A tryptophan on a β-strand, flanked by arginines and lysines, marks the binding site considered here on a PD-(D/E)XK endonuclease-like domain-containing protein from Chloroflexota. The binder is a 63-residue miniprotein. All structures and binding outcomes are predictions from modelled interfaces, not measurements.

Target sequence: MRIMTQAVPRSNSYIWVTWLSKLLVGDVSCEWAAWFKAHNKQYAKMPSSFDAVGWQMNHTELLNKVWGDLDDQGMEVLTENQSSFNIRGSSGTMLGGRPDIVALFENETGGTVYDVKTGQPRASDQAQVMIYMYALPHWNRFRGMQFDGKVVYNDHEVAIPHSAIDGTFKKRLFALIGRISSQDPGRKVPSGSECRFCDLTSADCPERVDEEPSDQDEMEVSDF

Starting binder: MYKITVDLTEDEAQEVVMDTYDELEDPDSVEIGFGNMPNGIRLEIYTSSKEAKDVIEKVLKER

Computed backbone of the complex, before any changes:
Amino acid sequence: MRIMTQAVPRSNSYIWVTWLSKLLVGDVSCEWAAWFKAHNKQYAKMPSSFDAVGWQMNHTELLNKVWGDLDDQGMEVLTENQSSFNIRGSSGTMLGGRPDIVALFENETGGTVYDVKTGQPRASDQAQVMIYMYALPHWNRFRGMQFDGKVVYNDHEVAIPHSAIDGTFKKRLFALIGRISSQDPGRKVPSGSECRFCDLTSADCPERVDEEPSDQDEMEVSDF
Amino acid sequence: MYKITVDLTEDEAQEVVMDTYDELEDPDSVEIGFGNMPNGIRLEIYTSSKEAKDVIEKVLKER
């Protein structure tokens, strides 16, 4: 592990779809972390307690089921090795995404974007797929194609028609990308509920709220 | 054609990609794939550009 001592500015901002999806639907209010990471590299990070191995196994199992159903239908199916994109926008900002599955229609006029979720359904899940549906036709590989989408859960799926990518959605998405890519710092909304999931340290976010639960925070009134 | 393969955590793979594109003159000069691994990502980068290869190796070395 390298020791990171000071953040270094990027020449062009770089944004991942998953940062935008949570902000777009209000699951995350604070825009500082996304803005800072879009504009800086080599910054210090909070340790993660996320069970990546367990998540990876559950995710792969459901993904393989979806893959198998699509393969049985004879569709051309692209997975993360072939469906990940990096697109330069008109402002020079890069947008990166990792769709789980892109299944193409036989006539190559478009396809369906699938994202597999093993946790509780969230509004940001659909927003994430909608951003993929918008972005993929701007990638040279899929230029001119039209996509619908599906969010796949363990026991159901949610279909998203291409018409969901309407003017209202695009206006909100463009405004958010504009804020995150601009030289104006992202809005800070420090809180215990969000900061505990934020990977920026106090070195790059002095307003960070480090409200780590302790056993004493769950006090019982035993001698009342 | 150059092929660079490295096994990284998901966060590390995303950062390598971001840092690589930050230094590339032509973002279309590389093709990047994310392969699933039990404890991370197998990042595969393809390029025919010697300049892009040098950028990728520099980014990886600086980590």

The binder's first helix lays Gln14, Val17 and Met18 against that tryptophan, the target's Trp16, while its second strand runs past the target's Asn81 and Ser84. Every edit is made to the binder, and each design is compared with the baseline, the best design up to that point.

## Design 1: Gln14Glu

Gln14, on the first helix, packs against the target's Trp16. With Gln14Glu, the predicted grip on the target loosens. Glu14 keeps that packing and adds a salt bridge to the target's Arg98, so the contacts do not explain the loss. The baseline stands.

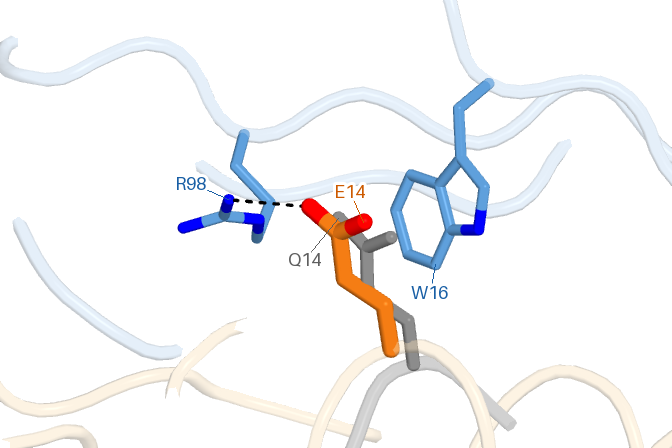
Gln14Glu beside the target's Trp16 and Arg98, with the old side chain gray, the new one orange and target residues blue. Each close-up shows one of several predicted models, with close polar atoms joined by dashes; the text follows the consensus of the predictions, so the two can differ.

## Design 2: Met18Ser

Met18, one turn along, lies against the target's Arg10, Tyr14, Trp16 and Trp19. If it becomes serine, predicted binding drops sharply, and no reliable complex emerges. A short polar side chain probably cannot fill this largely aromatic pocket.

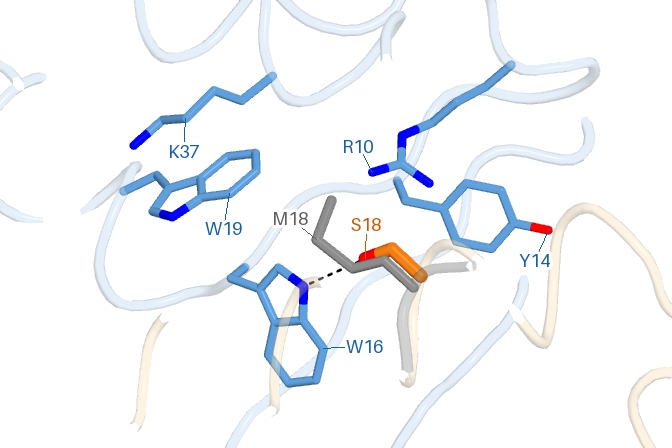
Met18Ser among the target's Arg10, Tyr14, Trp16 and Trp19.

## Design 3: Asp11Asn + Pro27Tyr + Asp28His + Phe34Tyr

Asp11 and the loop residue Asp28 graze the target's Lys45 and Asn140, respectively, and Pro27 rests on its Arg88. Phe34, on the second strand, packs against the target's Ser84 and Arg98 and pairs backbones with Asn81. Together the edits are predicted to diminish affinity greatly. Both tyrosines preserve the local packing, but Met18 loses the target's Arg10, Tyr21 its Met94, and Asp22 its Ser11 backbone. The helix may sit less well, though no single edit can be blamed.

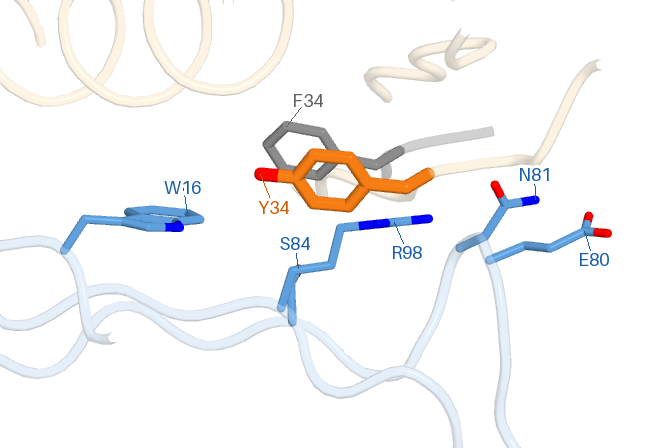
Phe34Tyr with the target's Trp16, Glu80, Asn81, Ser84 and Arg98.

## Design 4: Phe34Arg

Here only Phe34 changes, giving up the ring that lies on the target's Ser84 and Arg98. The Phe34Arg variant is expected to associate far less readily than the baseline. It finds no dependable binding position, plausibly because a positive charge now faces the target's Arg98.

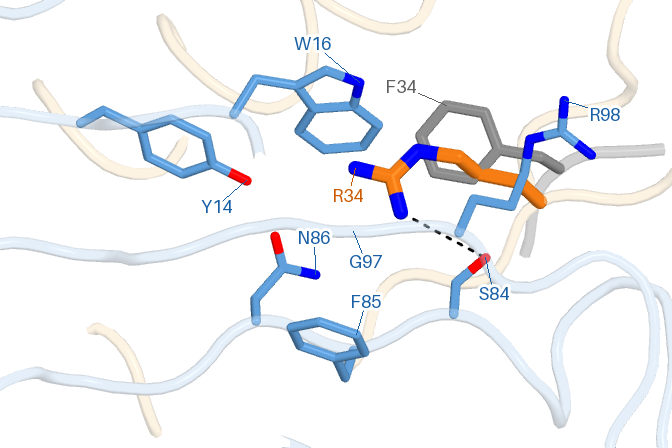
Phe34Arg near the target's Trp16, Ser84 and Arg98.

## Design 5: Glu10Arg + Glu15Arg + Glu23Lys + Asn36His

The helix's Glu10, Glu15 and Glu23 form salt bridges with the target's Arg98, Lys45 and Lys41, respectively, and Asn36 hydrogen-bonds to its Gln56. Modelled with the target, this variant is seemingly a much weaker binder. It has no well-defined placement. Reversing charges opposite a basic surface is the likely cause, although the edits cannot be separated here.

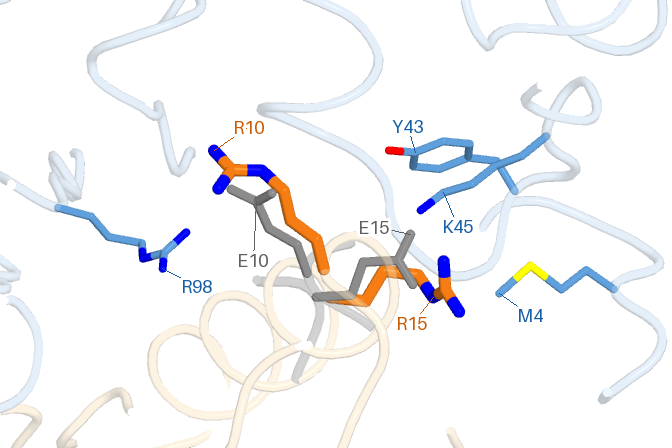
Glu10Arg + Glu15Arg laid onto the baseline's pose, with the target's Tyr43, Lys45 and Arg98.

## Design 6: Met18Tyr

Met18Tyr puts a ring where methionine meets the target's Arg10, Tyr14, Trp16 and Trp19. Once it is introduced, binding is predicted to weaken severely. Again the model cannot place the binder with confidence. Since serine also fares badly, the pocket probably needs a side chain that is nonpolar, long enough to fill it and flexible enough to fit.

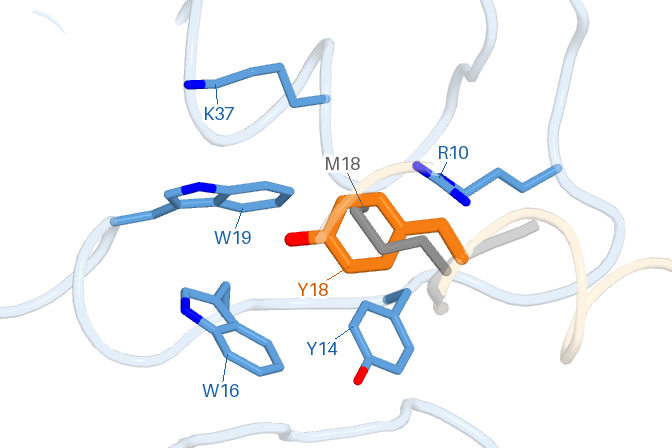
Met18Tyr among the target's Arg10, Tyr14, Trp16 and Trp19.

## Design 7: Pro27Gln + Phe34Gln + Asn36Arg + Glu62Asp

Pro27, Phe34 and Asn36 contact the target's Arg88, Arg98 and Gln56, respectively, and the backbone of Glu62, on the second helix, bonds to its Arg2. The variant's computed grip loosens. Gln27 and Gln34 hydrogen-bond to the target's Arg88 and Arg98, and Arg36 forms a salt bridge with its Glu80. However, Arg36 also approaches the like-charged Arg98, Asp62 has no steady partner, and Met18 leaves the target's Trp16. These costs may outweigh the new polar bonds.

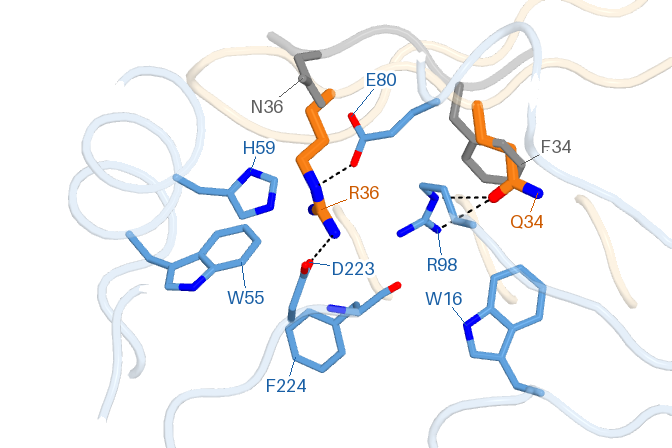
Phe34Gln + Asn36Arg with the target's Trp55, His59, Glu80 and Arg98.

## Design 8: Asn36Tyr

Asn36, on the second strand, hydrogen-bonds to the target's Gln56. If it is exchanged for tyrosine, predicted binding falls steeply. Tyr36 trades that bond for packing on the target's Gln56, His59 and Glu80, while Met18, Tyr21 and Asp22 lose the same contacts as in design 3. Bulk here may lever the helix out of its seat.

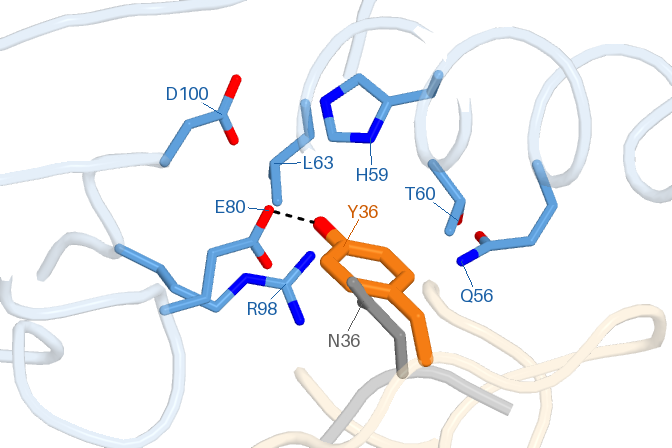
Asn36Tyr near the target's Gln56, His59 and Glu80.

## Design 9: Ile32Val

Ile32, earlier on that strand, only brushes the target's Asn81 and Ser84. Ile32Val seems to enhance predicted affinity. The Val32 backbone hydrogen-bonds to the target's Ser84, and Asp22 gains packing on its Ser11 and a bond to its Asn12 backbone. Valine suits a strand as isoleucine does, and its smaller size may let the binder settle closer. This becomes the baseline.

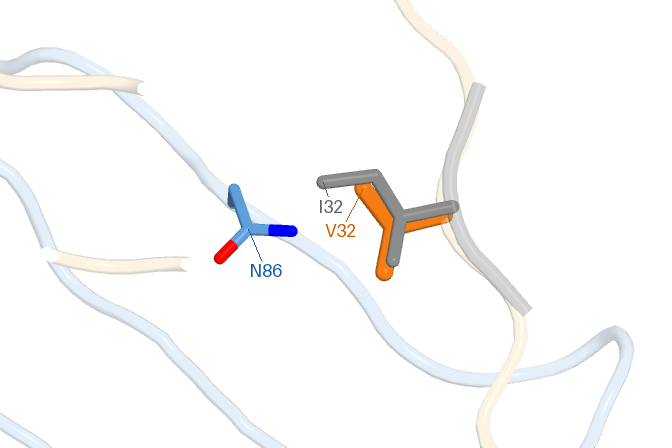
Ile32Val beside the target's Asn86.

## Design 10: Glu23Asn + Phe34Leu + Ile41Val + Arg63Trp

Glu23 pairs with the target's Lys41, and Phe34 now packs on its Trp16 as well as Ser84 and Arg98. Ile41, on the third strand, and the terminal Arg63 skim the target's Arg98 and Arg2, respectively. The variant is predicted to associate less readily than the baseline. Asn23 and Trp63 have no steady partners, Val41 remains marginal, and Leu34 loses the target's Ser84 and Asn81. The missing salt bridge and strand pairing could both contribute.

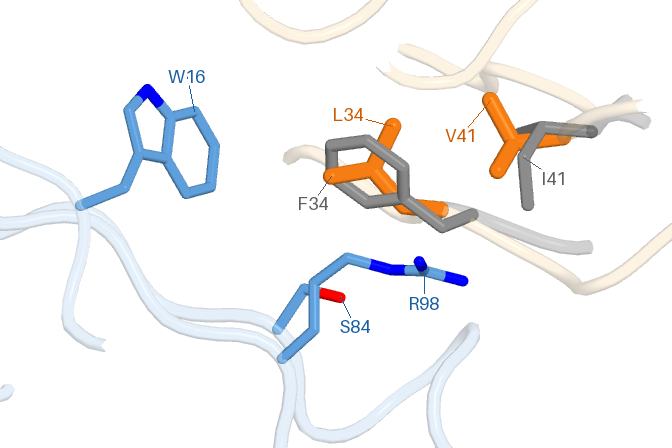
Phe34Leu + Ile41Val with the target's Trp16, Ser84 and Arg98.

## Design 11: Arg63Leu

Arg63 makes only glancing contact with the target's Arg2. In the modelled complex, Arg63Leu appears to be a weaker binder. Leu63 holds no lasting contact, and the distant Asp22 gives up its gains from design 9. Nothing local accounts for this.

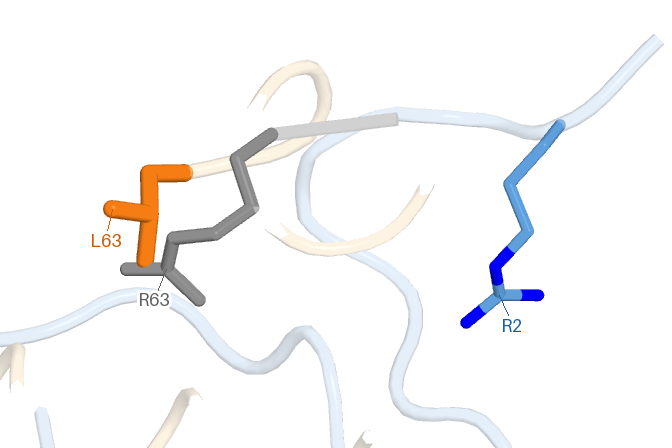
Arg63Leu near the target's Arg2.

## Design 12: Glu15Arg

Glu15 packs against the target's Lys45 and forms a salt bridge with it. If Glu15Arg is introduced alone, binding is expected to weaken drastically. No credible complex forms, presumably because repulsion replaces attraction. This reversal from design 5 is therefore damaging by itself.

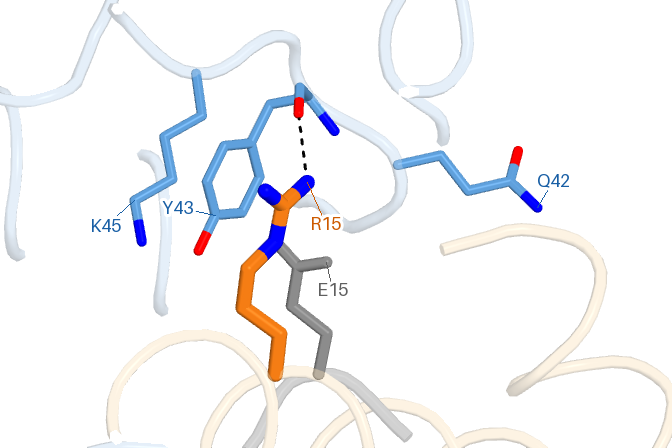
Glu15Arg facing the target's Gln42, Tyr43 and Lys45.

## Design 13: Asp11Glu + Pro27Thr + Phe34Ile + Asn36Tyr

Asp11 lies near the target's like-charged Asp199, and Pro27 rests on its Arg88. Phe34 covers the target's Trp16, Ser84 and Arg98, while Asn36 bonds to its Gln56 and Glu80. The predicted grip loosens greatly. Glu11 reaches the target's Lys45, and Tyr36 its His59, Leu63 and Asp100, but Thr27 disengages and Ile34 loses the backbone pairing. Met18 and Tyr21 shed the same contacts as with Asn36Tyr alone, which suggests that this edit contributes.

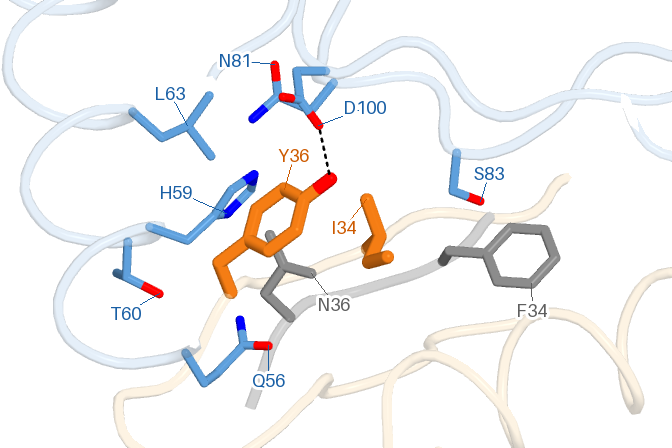
Asn36Tyr + Phe34Ile with the target's Gln56, His59, Leu63, Asn81, Ser83 and Asp100.

## Design 14: Gln14Glu

Gln14 still packs on the target's Trp16, but the baseline now contains Val32. If Gln14Glu is made in this setting, predicted binding goes up. Glu14 keeps its place on Trp16 and forms a salt bridge with the target's Arg98, against which both it and Glu10 now pack. Val32 loses its bond to the target's Ser84. The closer fit around Arg98 may explain the contrast with design 1, though the same salt bridge formed there. Glu14 joins the baseline.

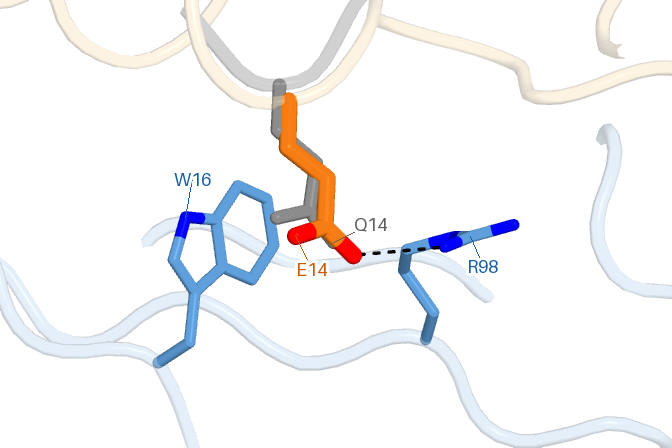
Gln14Glu with the target's Trp16 and Arg98.

## Design 15: Arg63Leu

Arg63, still at the fringe of the target's Arg2, is replaced on the new baseline. Arg63Leu seems to diminish computed affinity here too. Leu63 has no steady partner, and Glu14 stops packing on the target's Arg98, although Val32 and Phe34 regain contacts. Any role for the terminal arginine is probably indirect.

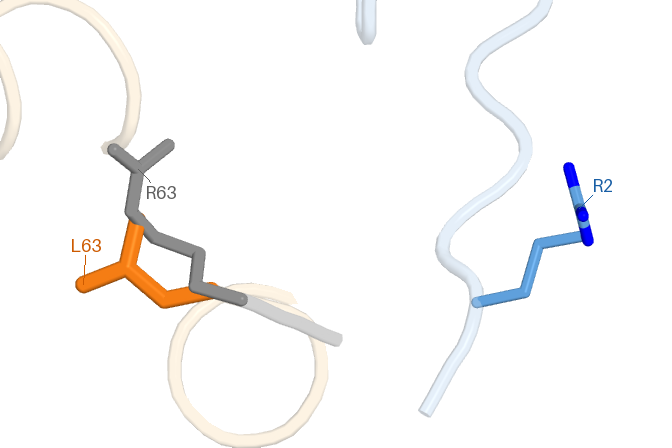
Arg63Leu beside the target's Arg2.

## Design 16: Glu23Tyr + Ile41Lys + Glu62Asp + Arg63Lys

Glu23 forms a salt bridge with the target's Lys41, while Ile41 grazes its Arg98, and Glu62 and Arg63 its Arg2. The variant is expected to associate much less readily than the baseline. Tyr23 merely packs on the target's Lys41, and the other new residues have no stable contacts. The binder shifts, breaking Glu14's salt bridge to the target's Arg98. Reduced charge complementarity is a plausible shared cause.

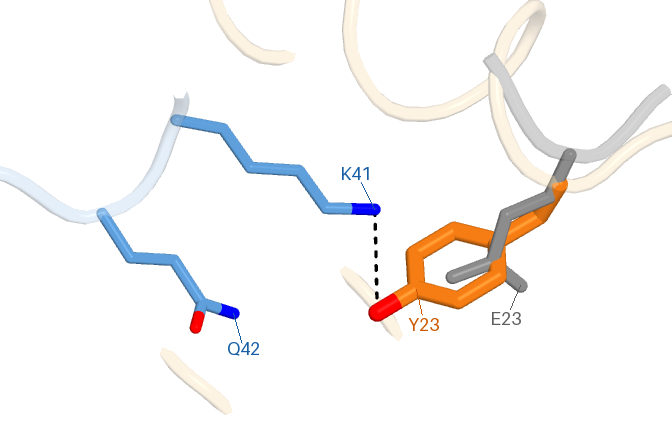
Glu23Tyr with the target's Lys41 and Gln42.

## Design 17: Pro27Gln

Pro27, in the loop after the first helix, rests on the target's Arg88. Modelled with the target, Pro27Gln is seemingly a far weaker binder. Its placement is uncertain, and proline's rigid ring may help shape the loop. Gln27 did reach the target's Arg88 in design 7, so the severity appears to depend on context.

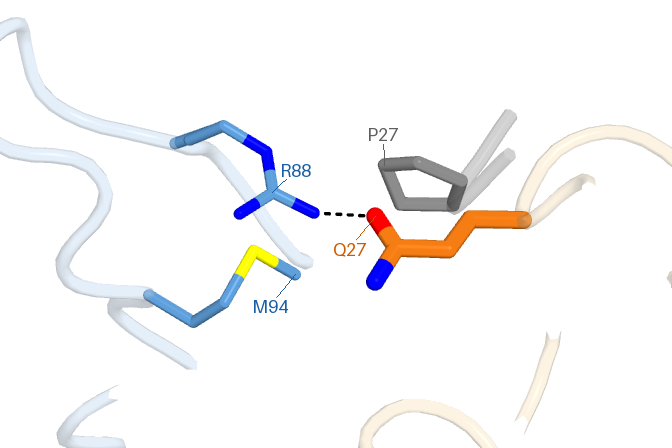
Pro27Gln near the target's Arg88 and Met94.

## Design 18: Glu15Asp + Ile41Val + Glu44Thr + Ser49Asp

Glu15 packs and pairs with the target's Lys45, and Ile41 skims its Arg98. Glu44, on the third strand, and Ser49, in a loop, have no steady target contact. If these edits are introduced, binding is predicted to improve. Asp15 keeps the salt bridge, unlike arginine at this position, while Val41 stays marginal and Thr44 and Asp49 stay clear of the target. Glu10 and Glu14 lose their packing on the target's Arg98, so the contacts do not explain the gain, and no one edit can be credited. All four are carried forward.

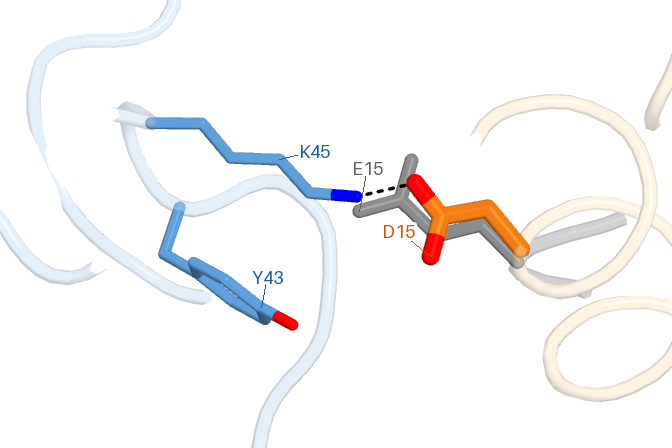
Glu15Asp with the target's Tyr43 and Lys45.

## What the target favors

Design 18 is the best overall, carrying Gln14Glu + Glu15Asp + Ile32Val + Ile41Val + Glu44Thr + Ser49Asp. Its interface is modelled with confidence, and it is predicted to bind far better than the starting binder.

Final binder: MYKITVDLTEDEAEDVVMDTYDELEDPDSVEVGFGNMPNGVRLTIYTSDKEAKDVIEKVLKER

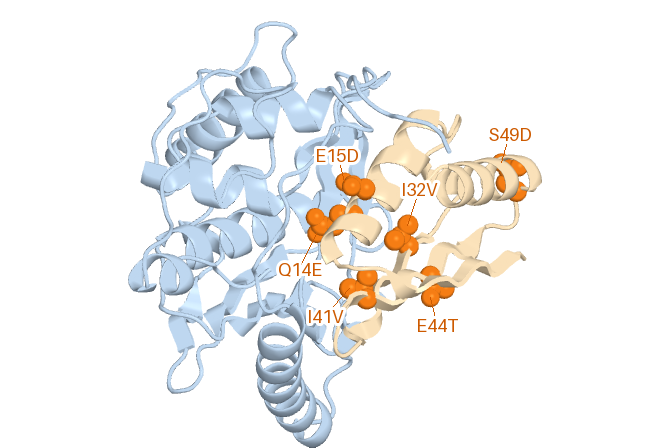
The final complex, with the target pale blue, the binder pale orange and the side chains that differ from the start as orange spheres.

The predictions favor a helix with a nonpolar centre and an acidic rim. The binder's flexible Met18 fills the pocket of the target's Arg10, Tyr14, Trp16 and Trp19, with Val17 on the target's Trp16 and Tyr21 on its Tyr14, Asn86 and Met94. Around them, Glu10 and Glu14 pair with the target's Arg98, Asp15 with its Lys45, Asp19 with its Arg10, and Asp22 and Glu23 with its Lys41. Glu14 is favored only in the presence of Val32.

Beyond the helix, the models prefer the binder's rigid Pro27 against the target's Arg88, a compact Val32, and Phe34 lying on the target's Ser84 and Arg98 while pairing backbones with its Glu80 and Asn81. Every design that replaces Phe34 ranks lower, though only arginine is tested alone.

The predictions argue against positive charge at binder positions 15 and 34, serine or tyrosine at 18, a bulky ring at 36, and leucine for the terminal Arg63. They also give little reward for new contacts that come at the expense of the helix's fit.